Shaping a minibinder for methyltransferase H

The target is ribosomal RNA large subunit methyltransferase H from Chloroflexota. Its site spans helices and loops that mix hydrophobic and charged side chains.

Target sequence: MAKLSGQITVTAVGKIKAKHWRAAQDEYLKRLSRYTTIKLVEVKDVVGRGRPDEAAMAQEGETLLKASANVRRRIALTPTGKLLGSETFARFVQKEVEAYGRIAFLIGGPLGFSPDVLDQCPVQISLSPLTFTHELARVILLEQLYRAATIVAGEKYHK

Starting minibinder, 63 residues: GDDEEDEEARRILIERREFLKEEAADIEEQGEKGYIDPEIAEDEVESLRNLIDIFTRMIEALS

A model of the two together, with the target as the first chain:
Amino acid sequence: MAKLSGQITVTAVGKIKAKHWRAAQDEYLKRLSRYTTIKLVEVKDVVGRGRPDEAAMAQEGETLLKASANVRRRIALTPTGKLLGSETFARFVQKEVEAYGRIAFLIGGPLGFSPDVLDQCPVQISLSPLTFTHELARVILLEQLYRAATIVAGEKYHK
Amino acid sequence: GDDEEDEEARRILIERREFLKEEAADIEEQGEKGYIDPEIAEDEVESLRNLIDIFTRMIEALS
């Protein structure tokens, strides 16, 4: 049975504070742990804390890159990235894990990614042409990763 | 313009919740027909219903 045997990190700006959004995040992390080594790394949101936006974006980007320094592949979640259906996304994730072993999906803050972060992300994907809040983007990414894991394993919700 | 973002977030969450409901129904049927172990099917349906409830709470919080 094929599975996602590498390590997948979701590196995201900010903490989810809202109870039900955090419950969704935690449930999908639990479900994913049956199929792969999954990690969530949250970095501090510094936008709107008395700094010019460009400086805050640069600092946020530096922290994102440090938090994902040990992966071999960074994948940025952006509104303009390549939109993948669930089957294609599953095959993409499978190939990335097989090729690189340790991969990270990056979710930016309210102002998006600095250019330095994007320069370090060879692949950009989109979950929707719509702009999501960071909380929605994180929940939907985790849901789609779970679907990918079940597709790769040859499992649906029926085993 | 954040009412529009909330409206779109609600639509997306409703769509994903509908997917979860369809999958729970499919697993339940497969358990009833004997394609999967009925006890395993019941456990998975209960787990999916928990997710459906979580999505319902997220949808309600956007209003």

All structures and outcomes here come from computation, not from experiment. Each step makes one or more swaps in the binder and is compared with the parent sequence, the best design so far.

Is the p.Glu8Ala/p.Phe19Met/p.Leu20Phe/p.Glu23Arg variant predicted to out-bind the starting design? No, it falls far short. No reliable binding arrangement emerges. Binder Glu23 originally forms a salt bridge with target Arg147, so reversing its charge may cause repulsion, though the other swaps could also contribute.

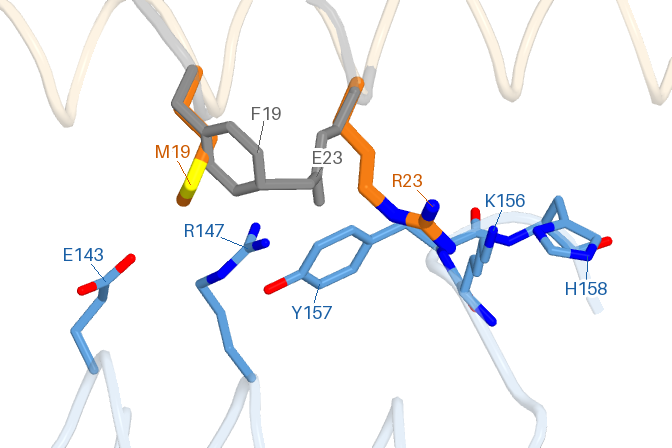
Swaps p.Glu23Arg/p.Phe19Met are overlaid on the parent's pose, with old side chains gray, new ones orange and target residues, including Arg147 and Tyr157, blue. The close-ups each come from a single predicted structure, whose polar contacts are dashed; the discussion ignores those that don't recur across predictions.

Is predicted binding tighter, looser or the same with p.Phe19Arg/p.Glu44Asp? Looser. Binder position 19 stops packing against target Arg147, and the shorter acid at 44 pairs with target Arg34 instead of Arg31. Either change could be responsible.

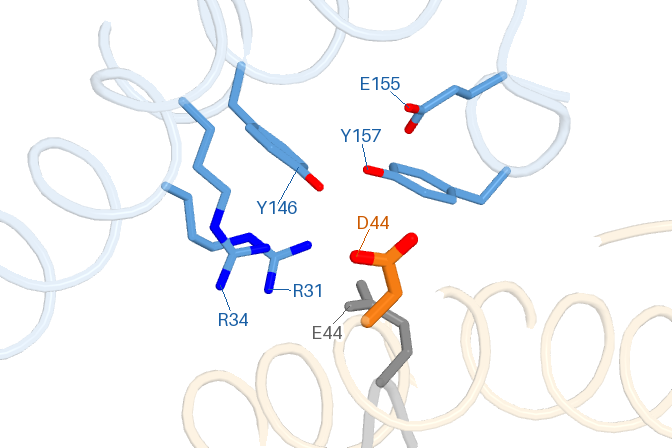
Swap p.Glu44Asp is shown with target Arg31 and Arg34.

Does p.Glu23Lys/p.Glu44Leu at least match the parent sequence in predicted binding? No, it falls well below, with no dependable placement. The swaps remove the acids that pair with target Arg147 and Arg31, suggesting that this basic patch needs negative partners.

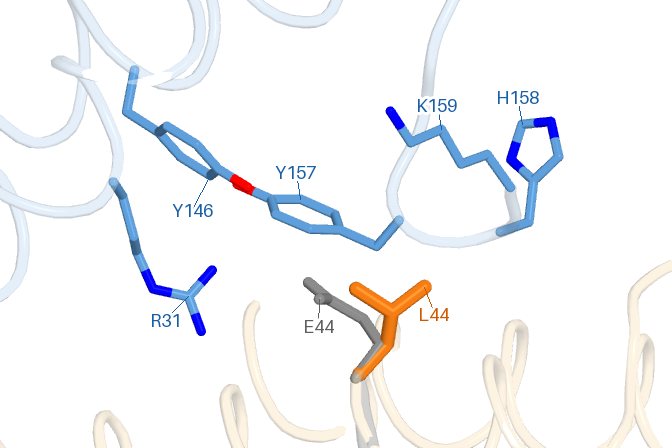
Swap p.Glu44Leu is overlaid on the parent's pose near target Arg31 and Tyr157.

Can p.Arg16Thr/p.Ser47Thr be expected to out-bind the parent sequence? No, it does far worse, and its placement is uncertain. In the parent, binder Arg16 pairs with target Glu143 and binder Ser47 hydrogen-bonds to target Arg31. Short, branched threonine may disturb either contact.

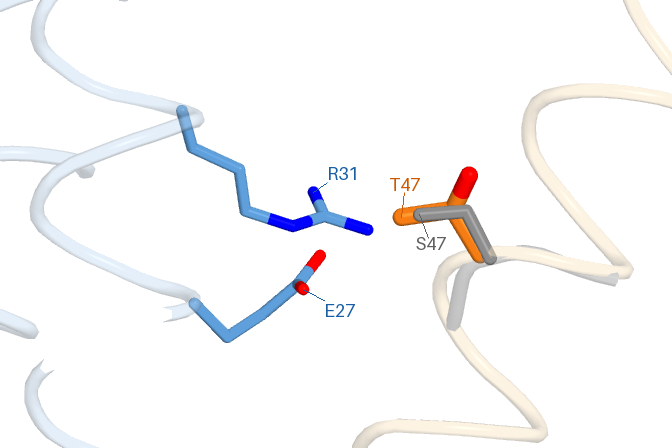
Swap p.Ser47Thr is overlaid on the parent's pose near target Glu27 and Arg31.

What is the computed verdict on p.Phe19Arg/p.Gln30Val: tighter, looser or the same? Looser. Binder position 30 makes no lasting contact before or after. The likelier cause is binder Arg19, which replaces packing against target Arg147 with a nearby like charge.

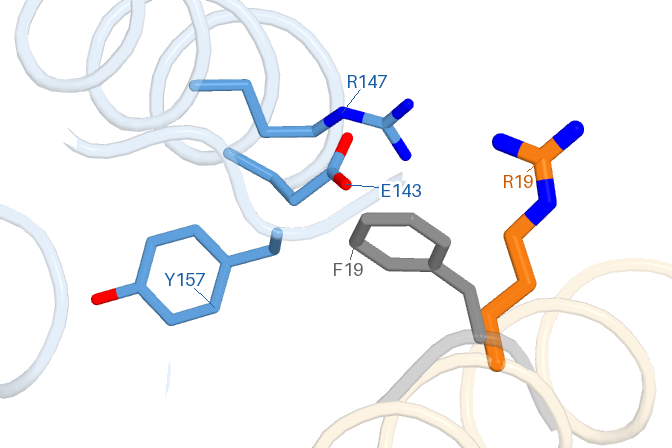
Swap p.Phe19Arg is shown with target Glu143, Arg147 and Tyr157.

Is p.Glu5His/p.Phe55Tyr predicted to bind at least as well as the parent sequence? Yes, and better, so both swaps carry forward. On the binder's second helix, Tyr55 keeps the ring packing against target Tyr28 and adds a hydrogen bond to it. That plausibly helps, although binder His5 also begins to graze target Thr131.

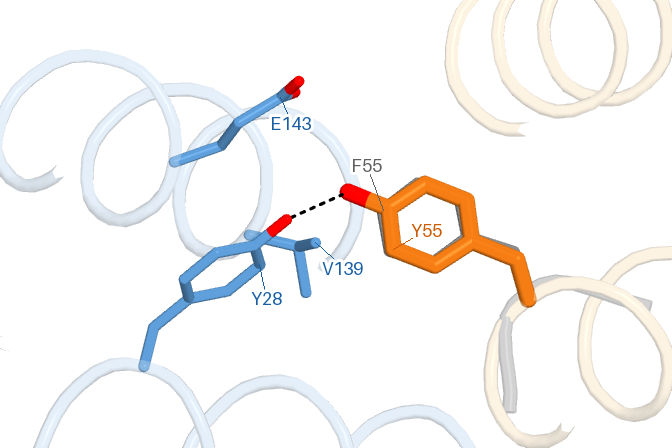
Swap p.Phe55Tyr is shown with target Tyr28, Val139 and Glu143.

Can p.Arg16Phe beat the parent sequence in modelled binding? Yes, it can, and it is kept. On the binder's first helix, Arg16 pairs with target Glu143 but lies near the positive target Arg147. Phenylalanine packs against target Ile140 and Glu143, while binder Glu15 gains a salt bridge to Arg147. Better packing and less repulsion apparently outweigh the lost charge pair.

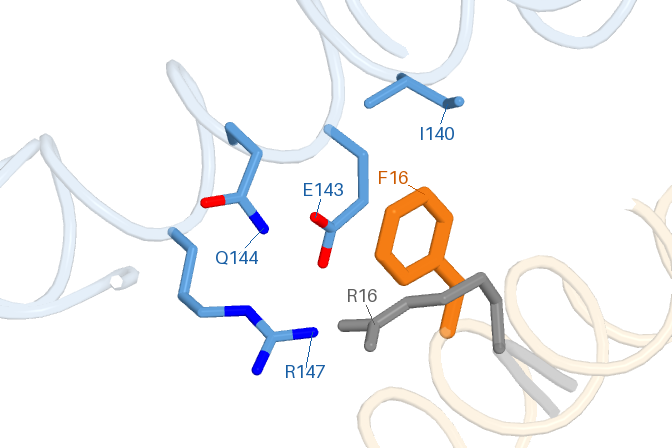
Swap p.Arg16Phe is shown with target Ile140, Glu143 and Arg147.

Does p.Ile54Asn make predicted binding tighter, looser or no different? Much looser, with no trustworthy pose. Binder Ile54 rests against target His20, Ala23 and Ala24, and polar asparagine probably covers that largely nonpolar surface poorly in this sequence.

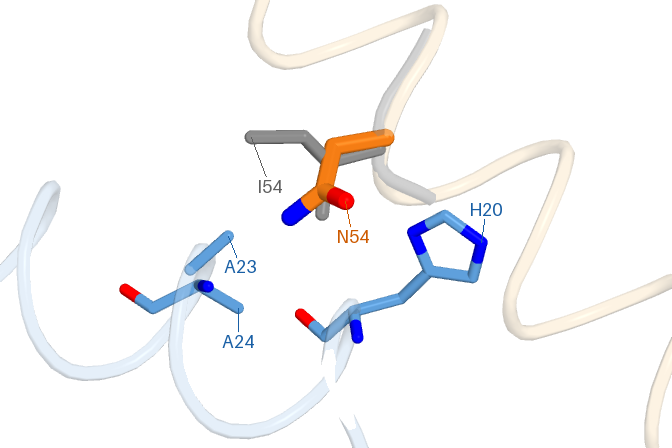
Swap p.Ile54Asn is overlaid on the parent's pose near target His20, Ala23 and Ala24.

With the parent's predicted affinity as the bar, does p.Glu8Gln/p.Met58Arg clear it? No, it misses widely, and the complex is poorly defined. Binder Met58 nestles among target His20, Trp21 and Ala24, where burying a charge is probably costly. Changing binder Glu8, which lies against target Leu130 and Phe132, may also matter.

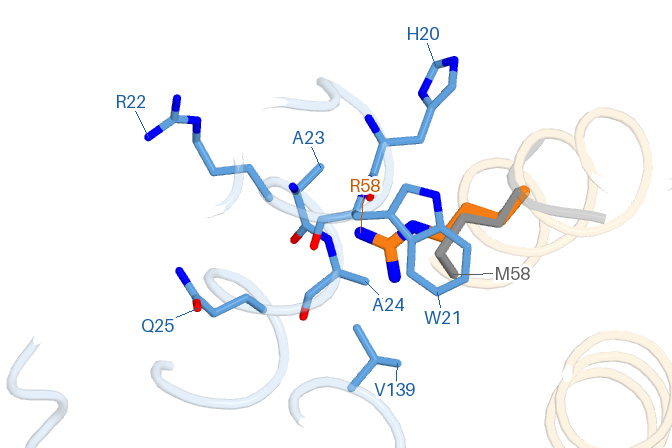
Swap p.Met58Arg is overlaid on the parent's pose near target His20, Trp21 and Ala24.

Is p.Arg57Tyr expected to out-bind the parent sequence? No, it falls far short. Binder Arg57 packs against target His20, whereas tyrosine finds no stable partner and the binder shifts. A flexible, positive side chain may suit this spot better than a rigid ring.

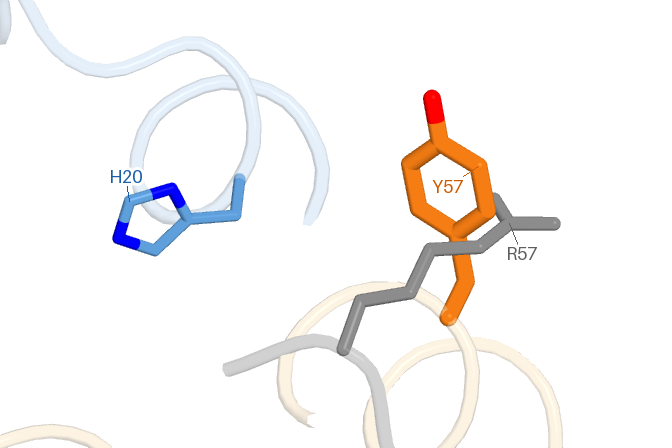
Swap p.Arg57Tyr is shown with target His20.

Is modelled binding tighter, looser or the same with p.Glu15Leu/p.Phe16Tyr/p.Ile27Leu/p.Tyr35Phe? Far looser, without a credible pose. The binder loses the acid at 15 that pairs with target Arg147, and gains a hydroxyl on the ring that meets target Ile140. Either could hurt, while binder positions 27 and 35 have no persistent contacts to lose.

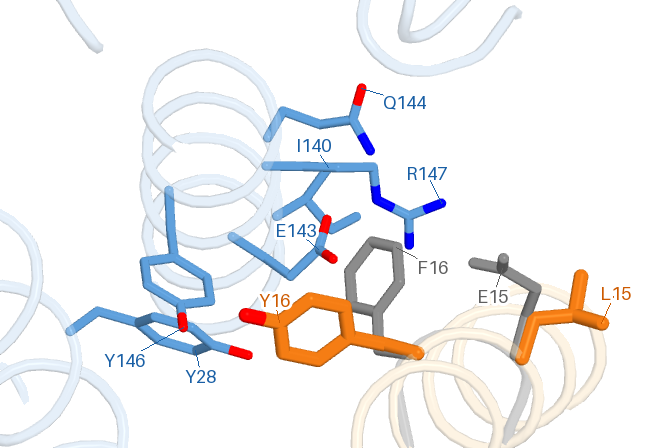
Swaps p.Phe16Tyr/p.Glu15Leu are overlaid on the parent's pose near target Ile140, Glu143 and Arg147.

Does p.Phe19Asp/p.Asp53Asn/p.Ile54Asn/p.Arg57Lys reach the parent's predicted affinity? Yes, and surpasses it, so all four swaps stay. Binder Asp19 takes over from Glu15 in pairing with target Arg147 and packs against target Tyr157. Binder Asn54 hydrogen-bonds to target His20, binder Lys57 preserves the packing there, and position 53 stays out of contact. Since Asn54 fares badly alone, its companions seem to compensate, perhaps through the charge match at 19.

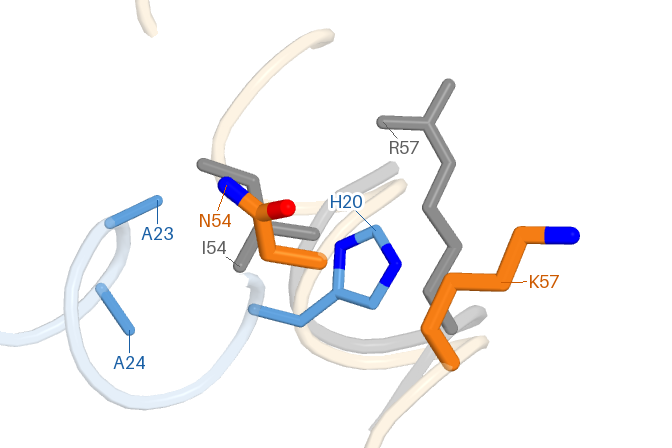
Swaps p.Ile54Asn/p.Arg57Lys are shown with target His20, Ala23 and Ala24.

Can p.Glu8Ala/p.Met58Ile exceed the parent sequence in computed affinity? No, it falls short. Binder Ala8 only brushes target Leu130 and loses Phe132, while binder Ile58 no longer reaches target Ala24. Both side chains are shorter, so reduced packing is a likely cause.

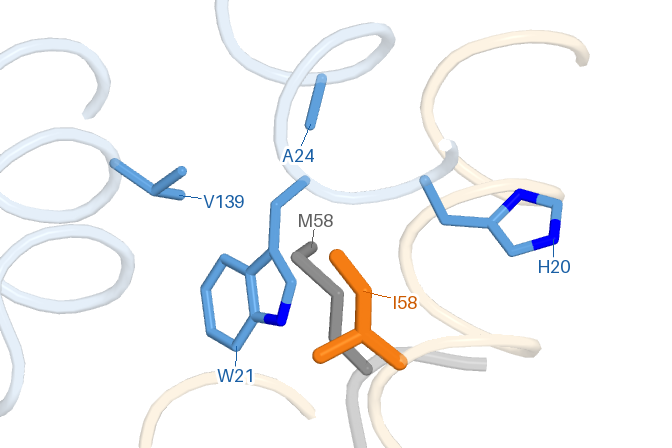
Swap p.Met58Ile is shown with target His20, Trp21, Ala24 and Val139.

What is the prediction for p.Glu18Gln/p.Glu44Asp: tighter, looser or the same? Tighter, and both swaps are kept. Binder position 18 remains without a regular partner, and either acid at 44 pairs with target Arg31 and Arg34, so the contacts do not explain the gain. The earlier loss with binder Asp44 may reflect the accompanying Arg19.

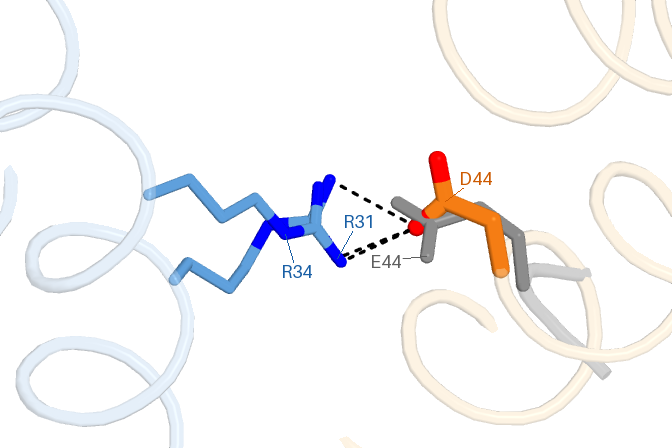
Swap p.Glu44Asp is shown with target Arg31 and Arg34.

Is p.Tyr55Phe/p.Met58Ile expected to bind at least as well as the parent sequence? No, it is far weaker. Binder Phe55 still packs but cannot hydrogen-bond to target Tyr28, and binder Ile58 loses target Ala24 and Val139. The drop exceeds that of the earlier Ile58 step, suggesting, without isolating it, a role for the hydroxyl.

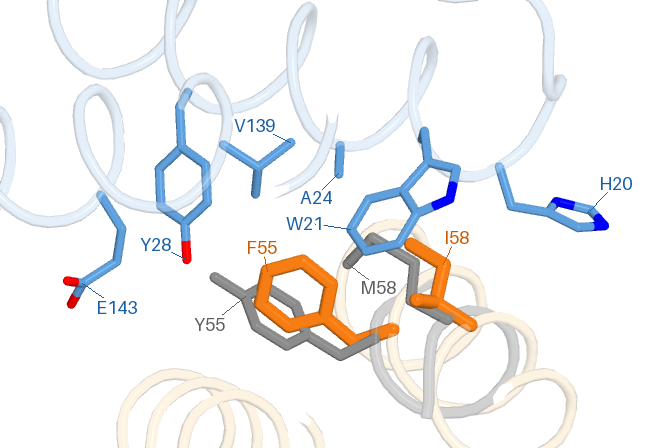
Swaps p.Met58Ile/p.Tyr55Phe are shown with target Trp21, Ala24, Tyr28 and Val139.

Is p.Asp19Arg/p.Leu20Ala/p.Ser47Pro/p.Ala61Gly predicted to out-bind the parent sequence? No, it trails badly. Binder Arg19 trades salt bridges with target Arg147 and Lys159 for likely repulsion. Binder Ala20 loses packing against target Tyr157, and binder Pro47 loses the hydrogen bond to target Glu27. Proline and glycine may also destabilize the second helix.

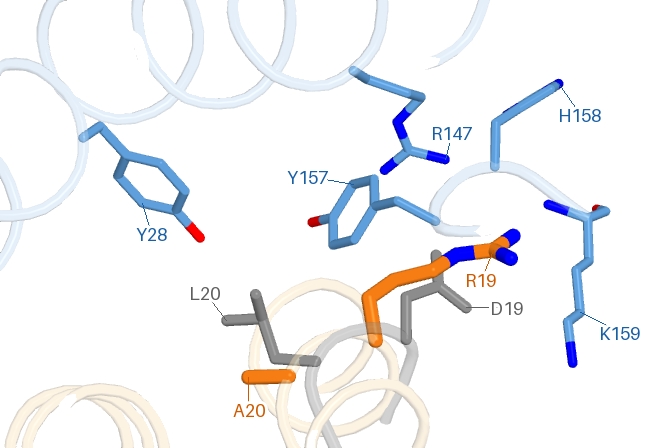
Swaps p.Asp19Arg/p.Leu20Ala are shown with target Arg147, Tyr157 and Lys159.

Does p.Glu4Met/p.Ala9Gln/p.Glu23Asp/p.Asn54Arg leave computed binding tighter, looser or the same? Much looser, with no convincing placement. A shorter acid at binder position 23 may miss target Arg31 and Tyr146. Larger residues at 9 and 54 may crowd target Leu136 and His20, whereas binder Glu4 only skims target Leu130. These effects cannot be separated.

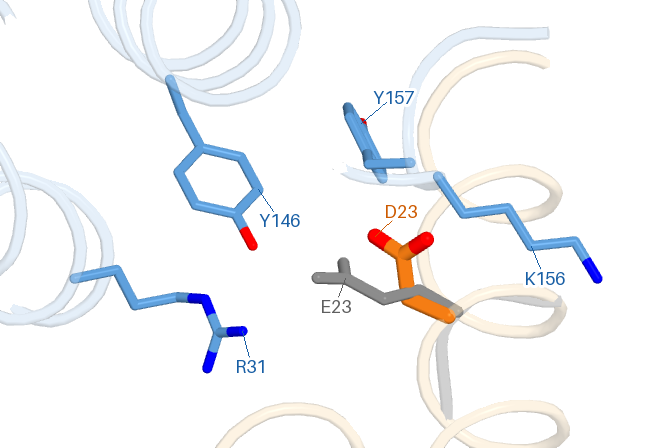
Swap p.Glu23Asp is overlaid on the parent's pose near target Arg31, Tyr146 and Tyr157.

The best design, predicted to bind far better than the start and with a confidently modelled interface, carries p.Glu5His/p.Arg16Phe/p.Glu18Gln/p.Phe19Asp/p.Glu44Asp/p.Asp53Asn/p.Ile54Asn/p.Phe55Tyr/p.Arg57Lys.

Final sequence: GDDEHDEEARRILIEFRQDLKEEAADIEEQGEKGYIDPEIAEDDVESLRNLINNYTKMIEALS

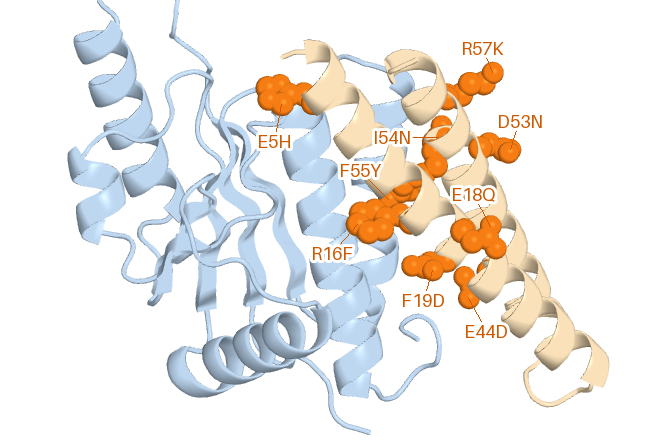
The whole final complex shows the target in pale blue and the binder in pale orange, with side chains that differ from the start as orange spheres.

The predictions favor a binder that offers acids at 19, 23 and 44 to the target's basic patch of Arg31, Arg34, Arg147 and Lys159. They also favor hydrophobic packing from binder Ile12, Leu13 and Phe16 across target Trp21, Phe132, Leu136 and Ile140, with Phe16 the only gain shown by a lone swap. On the binder's second helix, they prefer Tyr55 hydrogen-bonded to target Tyr28, long nonpolar Met58 beside target Trp21 and Ala24, and arginine or lysine at 57 against target His20. Binder Asn54 is supported only together with its companion swaps.

The predictions argue against tyrosine at binder position 57. Less certainly, because these swaps come in groups, they also disfavor positive charge at 19, 23 or 58, isoleucine at 58, and proline within the second helix.